The target is arsenate reductase, and the binder is a nanobody, with each chain numbered straight through from its first residue.

Target sequence: MAITIYHNNACSNSRGALALIREAGIEPEIIEYLTNPPTREQLVALIKAAGLTARGAMRDKGELYEQLNLADPSLSDDALIDAMMAHPALINRPFVVTEKGVRLCRPPETVKEIL
Starting nanobody sequence: QVQLVESGGGSVQAGGSLRLSCAASGNTSARSNMGWFRQAPGKEREGVAALDWSSGSTYYADSVKGRFTVSLDNAKNTVYLQMNSLKPEDTALYYCAASPFGFWGLLRIPELWAYWGQGTQVTVSA

Modelled complex:
């Protein structure tokens, strides 16, 4: 089974999901999305496939989130996606892709749904 | 934005051939992969064939391998599906699709195909 993970090694959920993939005997393709982000079209597709909204895909913590006032409920999905494209650290993680689907694996055990 | 327009569907007897066309327009980065899906009545949509635009790599479902060929004409932004040795079980609505991803297994993950045509009917009679 081929697996791709959008990974940040500083994130416990991302490390946890990666560990669970490896415990299943699979070595995934690892994309370090902070330095190799998805294209805008790829991000939109990941969010939709994971069954999320743009807001559900956004990391809602940290200085940048507050500085950009991203909690404002009047912001459109496009504005939120544009923010994530401009600042990949706003993309929540880890997104995991398998032949069984796409999940944002928070908590990490969510990855078991698509293994 | 990507727009996809299929043509070439129709009726044919078993053993016959058809060639489907999919004319693509719009954002080229959104169609790194182009392909064909089909859906028969009462069945799930299934991947048929795909072509990675940059590498030229092709992928086929096992049920069509050796009978169907996907190809492209860069000048016309058109992807073709040549369907030979058609069987009644190939009867379906055939969709052209485009994906911004260029990695493995996309035919098995319809959710990652961002743009879809309206579909063209292929009917194969016994």
């Amino acid at each position: 089974m081929a697996i791709t993970i959008y990974h940040n090694n500083a994130c416990s959920n991302s490390r946890g999901a990666l560990a669970l993939i490896r415990e299943a005997g699979i070595e995934p393709e690892i994309i370090e999305y902070l330095t190799n982000p998805p294209t805008r079209e790829q991000l939109v597709a990941l969010i939709k496939a994971a069954g999320l909204t743009a807001r559900g895909a956004m990391r809602d913590k940290g200085e940048l989130y507050e500085q950009l006032n991203l909690a404002d409920p009047s912001l459109s999905d496009d504005a939120l996606i544009d923010a994530m494209m401009a600042h990949p650290a706003l993309i929540n993680r880890p997104f995991v892709v398998t032949e069984k689907g796409v999940r944002l694996c928070r908590p990490p055990e969510t990855v078991k749904e698509i293994l | 934005q990507v727009q996809l327009v299929e043509s070439g569907g129709g009726s044919v007897q078993a053993g016959g051939s058809l060639r489907l066309s999919c004319a693509a327009s719009g954002n080229t980065s959104a169609r790194s992969n182009m392909g064909w899906f089909r859906q028969a009545p009462g069945k799930e949509r299934e991947g048929v064939a795909a072509l990675d635009w940059s590498s030229g790599s092709t992928y086929y479902a096992d049920s069509v391998k050796g009978r169907f060929t996907v190809s492209l004409d860069n000048a016309k932004n058109t992807v073709y599906l040549q369907m030979n040795s058609l069987k009644p079980e190939d009867t379906a609505l055939y969709y052209c699709a485009a994906s911004p991803f260029g990695f493995w297994g996309l035919l098995r993950i319809p959710e990652l195909w961002a743009y879809w045509g309206q579909g063209t009917q292929v009917t194969v009679s016994a």

Every structure and every binding effect described here was computed, and none was measured.

The first variant carried F101R. The likely effect of F101R was that binding got much weaker, according to the prediction. F101 sits in CDR3, and in the starting design, our first reference, it packed against Q42, A45 and L46 on a helix of the target. The model found no trustworthy placement for the arginine variant, so its new contacts can't be read. A plausible reason is that a charged side chain was a poor replacement for an aromatic one beside A45 and L46. The reference stood.

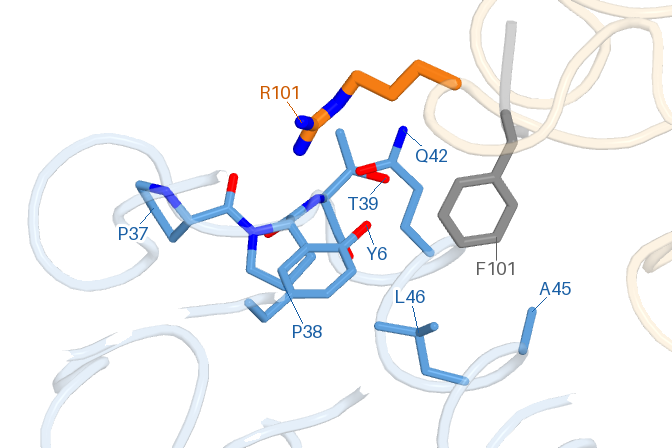
F101R laid onto the earlier design's pose, with the old side chain in gray, the new one in orange and target residues including Q42, A45 and L46 in blue. Here and below, any dashes link polar atoms that lie close in one sampled model; a bond that most other predictions lack is treated as absent in the text.

Here Y115L was examined, near the end of CDR3. Binding to the target was predicted to be diminished by it. In the reference, Y115 made only slight contact with E41, an acidic residue on the target's helix. With leucine there, the modelled complex was too uncertain to show what replaced that contact. Perhaps the loss of the aromatic ring and its polar hydroxyl mattered, since leucine offers neither to E41. The reference was kept.

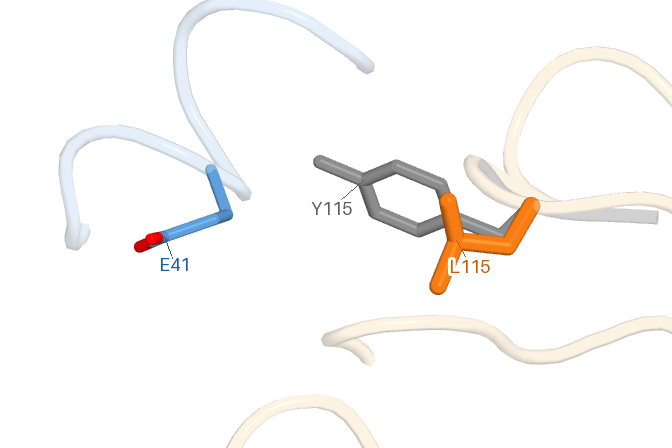
Y115L beside E41 of the target.

The next variant paired two CDR3 mutations, F103G and I109F. In silico, the pair should have lowered affinity for the target by a wide margin. F103 had packed on V97, in a strand of the target, while I109 had lain against T98 and E99. Neither new residue could be placed reliably. Glycine has no side chain with which to cover V97, which may be part of the answer, but the two mutations came together and the blame can't be divided. We stayed with the same reference.

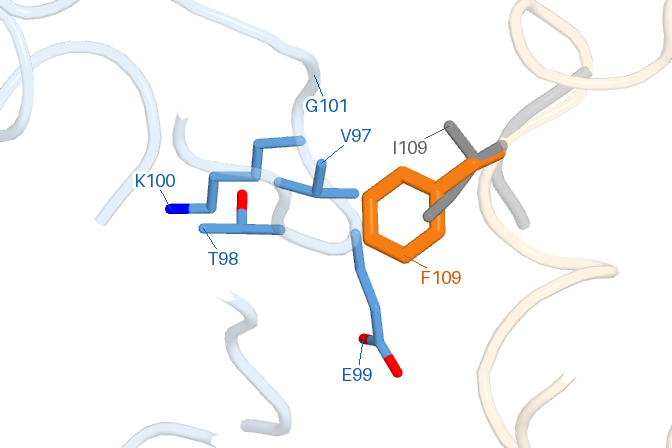
I109F laid onto the earlier design's pose, near V97, T98 and E99 of the target.

Then came G105F, also in CDR3. It left the predicted hold of the binder on the target tighter than the reference's. G105 had made no steady contact with the target. F105 packed on A2, V97 and E99, while the neighboring W104 gave up its contacts with V97, T98 and E99. So this was partly an exchange of one aromatic for another. The likely gain was extra aromatic surface where there had been no side chain at all. This variant became the new reference.

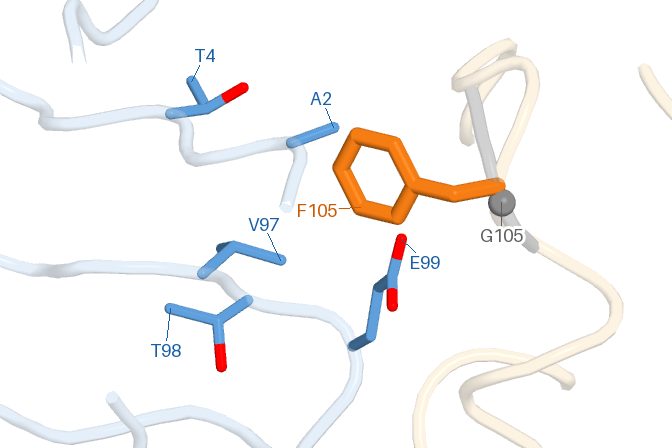
G105F with the target residues A2, T4, V97, T98 and E99.

On that background, the binder was altered by F103R. Its grip on the target was thereby loosened, the model predicted. F103 had been packing on T4 and V97. The arginine instead formed a salt bridge with the target's E29, and F101, two positions away, no longer touched A45. Opposite charges make that new pairing reasonable, but it presumably didn't repay the loss of apolar packing. The G105F design remained the reference.

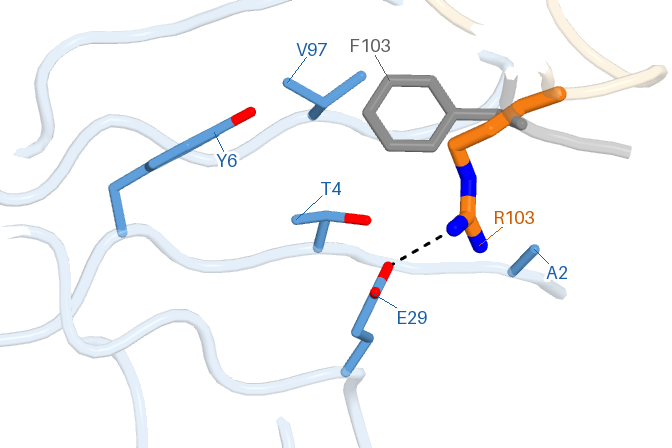
F103R with A2, T4, Y6, E29 and V97 of the target.

Next was I109V, a small trim in CDR3. Its likely effect was that binding got neither stronger nor weaker, as far as the prediction could tell. I109 had packed on T98 and E99, and V109 kept only E99. Valine is slightly smaller than isoleucine but just as apolar, so a near-even result seems natural. With nothing gained, the reference didn't change.

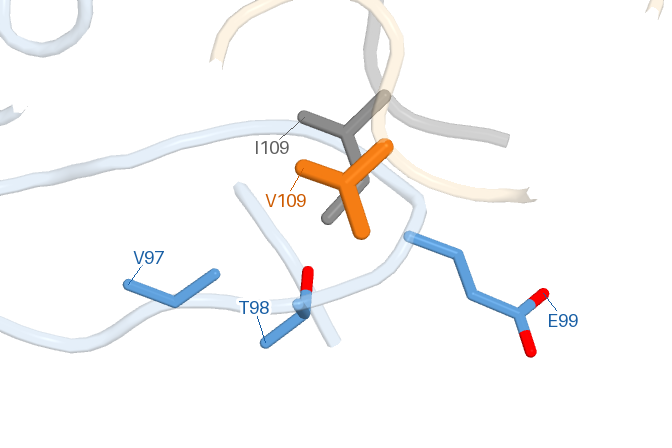
I109V with V97, T98 and E99 of the target.

Here two mutations were examined together: A30S in CDR1 and A114L in CDR3. Binding to the target was predicted to be enhanced by them. A30 had packed on E41, and S30 now hydrogen-bonded to it. A114 had made no steady contact, whereas L114 packed on E41, V44 and A45, along the same helix. A hydrogen bond from the binder's N27 to E41 disappeared. Leucine's larger apolar side chain probably suited V44 and A45, though the serine may have contributed too. Both mutations were carried forward into the new reference.

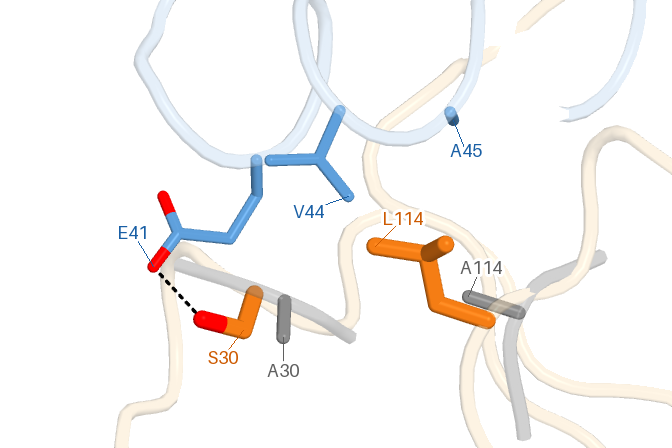
A30S and A114L around E41, V44 and A45 of the target.

The same two positions changed again, with S30N and L114E. In silico, this pair should have lowered affinity for the target by a large amount. It put at risk the serine's hydrogen bond to E41 and the leucine's packing on E41, V44 and A45. The model gave no dependable view of what took their place. One likely problem is that glutamate brought a second negative charge close to E41. Since asparagine arrived in the same variant, its share is unknown. The reference held.

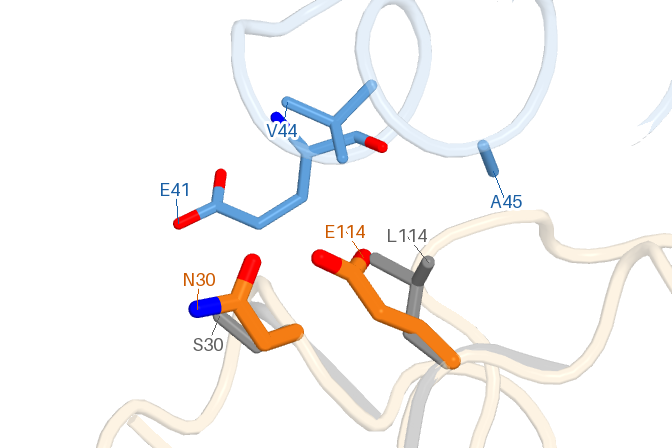
S30N and L114E laid onto the earlier design's pose, near E41, V44 and A45 of the target.

Position 114 was then tested by itself, with L114N. This mutation left the binder's predicted hold on the target looser than the reference's. L114 had covered E41, V44 and A45. The asparagine side chain made a hydrogen bond to the backbone of E41, but contact with V44 and A45 was gone. Here nothing else had changed, so the comparison is clean: a polar side chain found a polar partner, and that apparently didn't compensate for the lost apolar contact. L114 stayed in the reference.

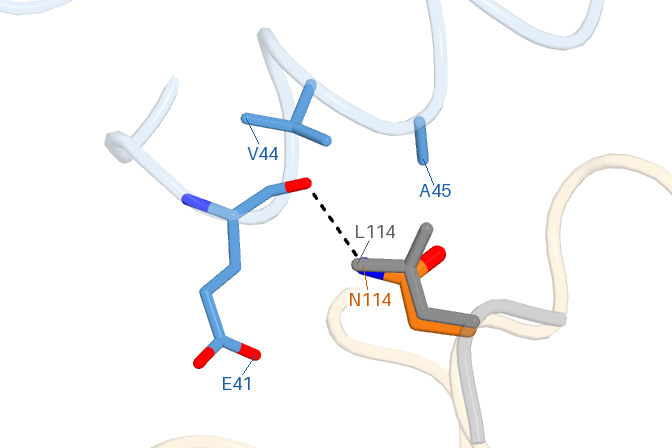
L114N with E41, V44 and A45 of the target.

Now the binder was altered by S30T in CDR1 and W53I in CDR2. Its grip on the target was thereby tightened, by the model's prediction. S30 had hydrogen-bonded to E41. T30 kept that bond and also packed on E41, which fits the extra methyl group of threonine. Position 53 had no steady contact with the target before or after, so the contacts don't tell us whether W53I helped, hurt or did nothing. The two went forward together as the new reference.

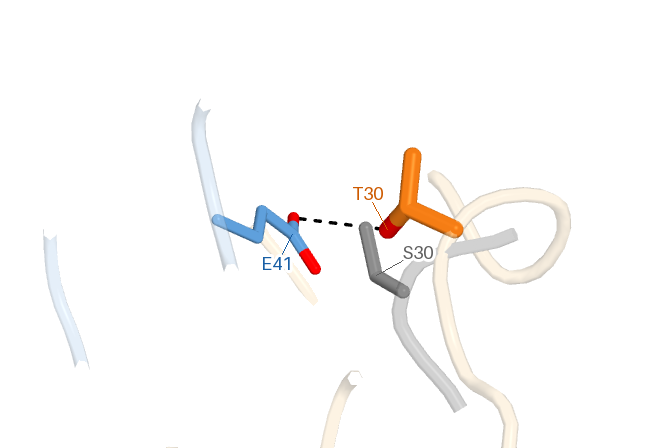
S30T beside E41 of the target.

F103R was now tried again, on this improved background. The likely effect of F103R was, once more, weaker binding in the prediction. F103 had packed on V97. R103 formed a hydrogen bond to T4 and a salt bridge with E29, so it had found polar partners on the target. Even so, the outcome went the same way as before, which supports the inference that this spot gains more from an aromatic, apolar side chain than from a charged one. F103 was retained in the reference.

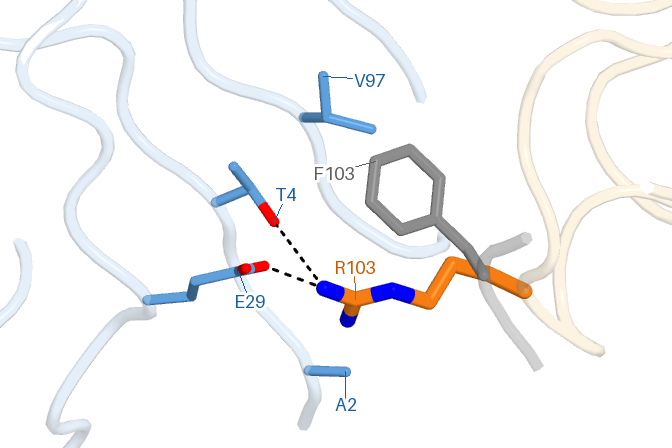
F103R with A2, T4, E29 and V97 of the target.

Here F101L and I109V were examined together. Binding to the target was predicted to be strongly diminished by them. F101 had packed on Q42, A45 and L46, but L101 kept only Q42. At position 109, valine held the same contact with E99 that isoleucine had made. P100 picked up packing on A45, which evidently wasn't enough. Because I109V had been nearly neutral alone on an earlier background, the smaller, non-aromatic leucine is the likelier culprit, though this variant doesn't prove it. The reference was unchanged.

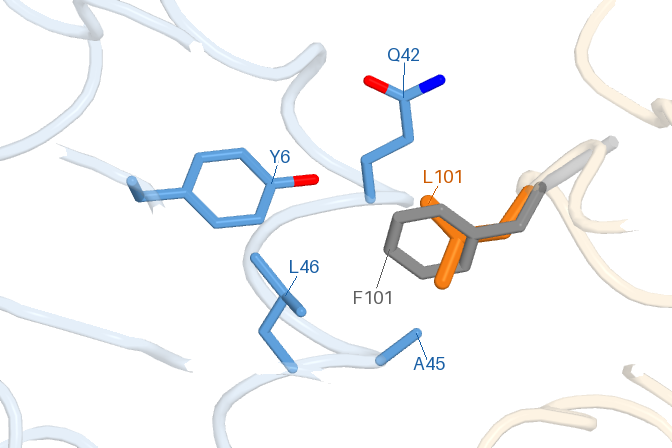
F101L with Y6, Q42, A45 and L46 of the target.

The following variant joined F101L to F103R. In silico, this pair should have lowered affinity for the target, again by a wide margin. L101 packed only on Q42, without the A45 and L46 contacts of the phenylalanine. R103 traded V97 for its hydrogen bond to T4 and salt bridge with E29, while P100 again gained A45. Two aromatic side chains had gone at once, and that loss probably outweighed the new polar contacts. How much each mutation cost can't be separated here. The reference still stood.

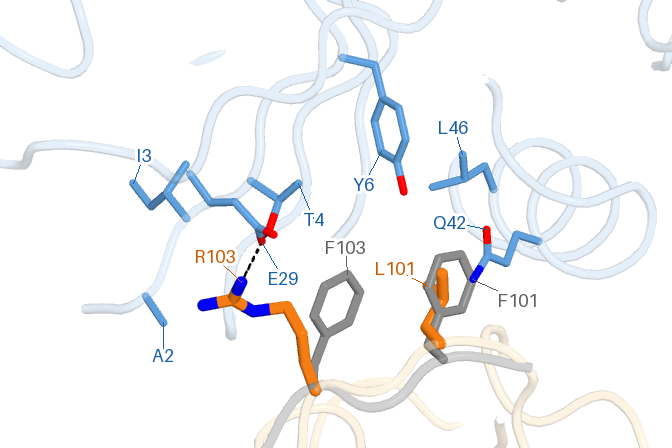
F101L and F103R with target residues including T4, E29, Q42 and L46.

Next came E111I, in the later part of CDR3. It left the predicted hold of the binder on the target looser than the reference's. E111 had packed on A49 of the helix, and I111 packed on both A49 and K48. By contacts alone, that looks like a gain, so they don't explain the result. One tentative thought is that the glutamate's negative charge was useful near the positively charged K48, although no salt bridge between them was seen. E111 was kept.

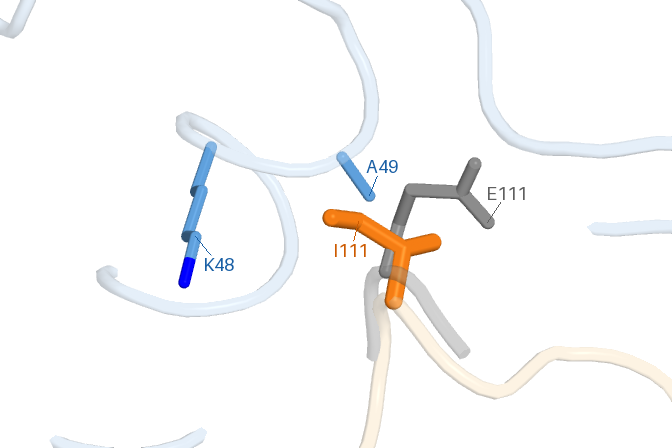
E111I with K48 and A49 of the target.

We then came back to position 115, this time with Y115W. The binder was altered by this mutation, and its grip on the target was thereby tightened, again as a prediction. Y115 had both packed on E41 and hydrogen-bonded to it. W115 kept the packing but not the hydrogen bond. The broader aromatic surface of tryptophan may have more than made up for that bond. Leucine, which is not aromatic, had fared worse than tyrosine here on the starting background. Y115W was taken into the reference.

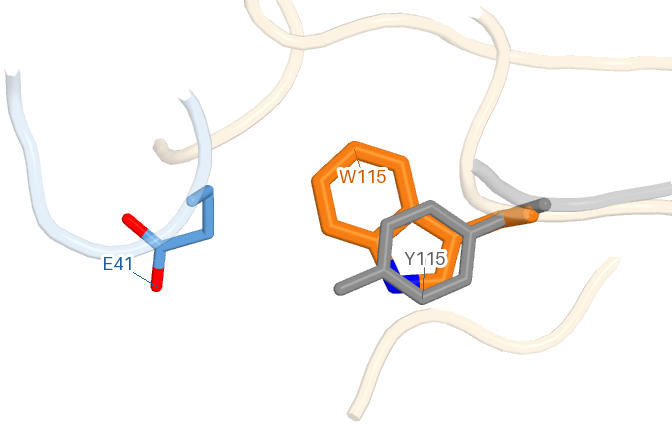
Y115W beside E41 of the target.

On this background, R108H and L114M were introduced together in CDR3. Their likely combined effect was that binding got weaker, in the model's estimate. R108 had formed a salt bridge with E99, and H108 only packed on it. M114 kept E41 and V44 but let go of A45, and W104 lost its contact with E99. Giving up the firm positive charge opposite E99 is a reasonable suspect, but the methionine may have mattered as well. The reference was not replaced.

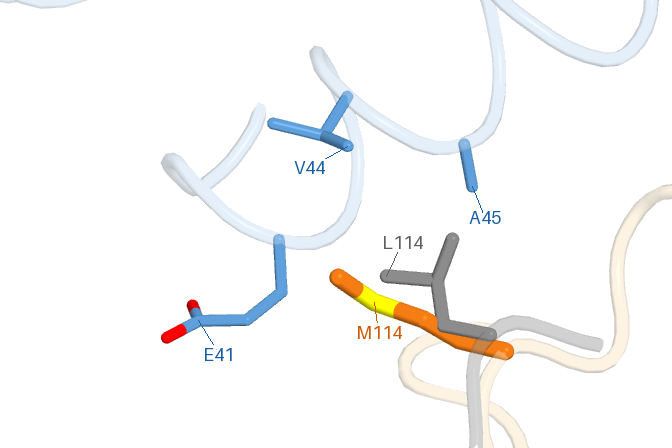
L114M with E41, V44 and A45 of the target.

That left the Y115W variant as the best design overall, predicted to bind far more strongly than the starting nanobody. It carried A30T, W53I, G105F, A114L and Y115W relative to the start.

Final nanobody sequence: QVQLVESGGGSVQAGGSLRLSCAASGNTSTRSNMGWFRQAPGKEREGVAALDISSGSTYYADSVKGRFTVSLDNAKNTVYLQMNSLKPEDTALYYCAASPFGFWFLLRIPELWLWWGQGTQVTVSA

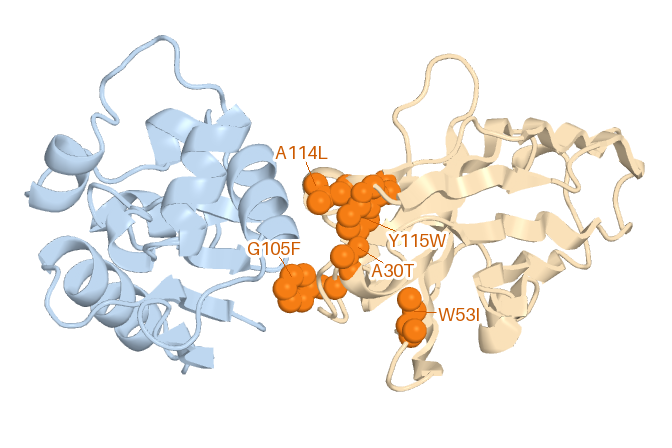
The whole final complex, with the target in pale blue, the binder in pale orange and the side chains that differ from the start as orange spheres.

So what does this target want from a binder? The predictions favor a CDR3 rich in aromatic and apolar side chains, set against two neighboring surfaces.

On the helix from E41 to A49, they favor phenylalanine at 101 and leucine at 114. Arginine at 101 was costly, and leucine there appeared only in poor pairs. At 114, asparagine alone was worse, while glutamate and methionine fell short only in company with other mutations. Tryptophan at 115 was favored over tyrosine, and tyrosine over leucine. Threonine at 30 suits E41 on its contacts, but its benefit was never separated from that of W53I.

Around A2, V97 and E99, the predictions favor phenylalanine at 103 and 105. A salt bridge to E29 didn't rescue arginine at 103. Position 109 accepts isoleucine or valine; phenylalanine there was tried only alongside F103G. Arginine at 108 pairs well with E99, though its replacement was tested only together with L114M. Glutamate at 111 is worth keeping, for reasons the contacts leave open. P100, W104 and L112 also touch the target, but were never mutated.

What to avoid, then, is giving up apolar cover for a new polar contact: at 103 and 114, that exchange was predicted to lose. Charge seems best kept for places where it meets its opposite, as R108 does at E99.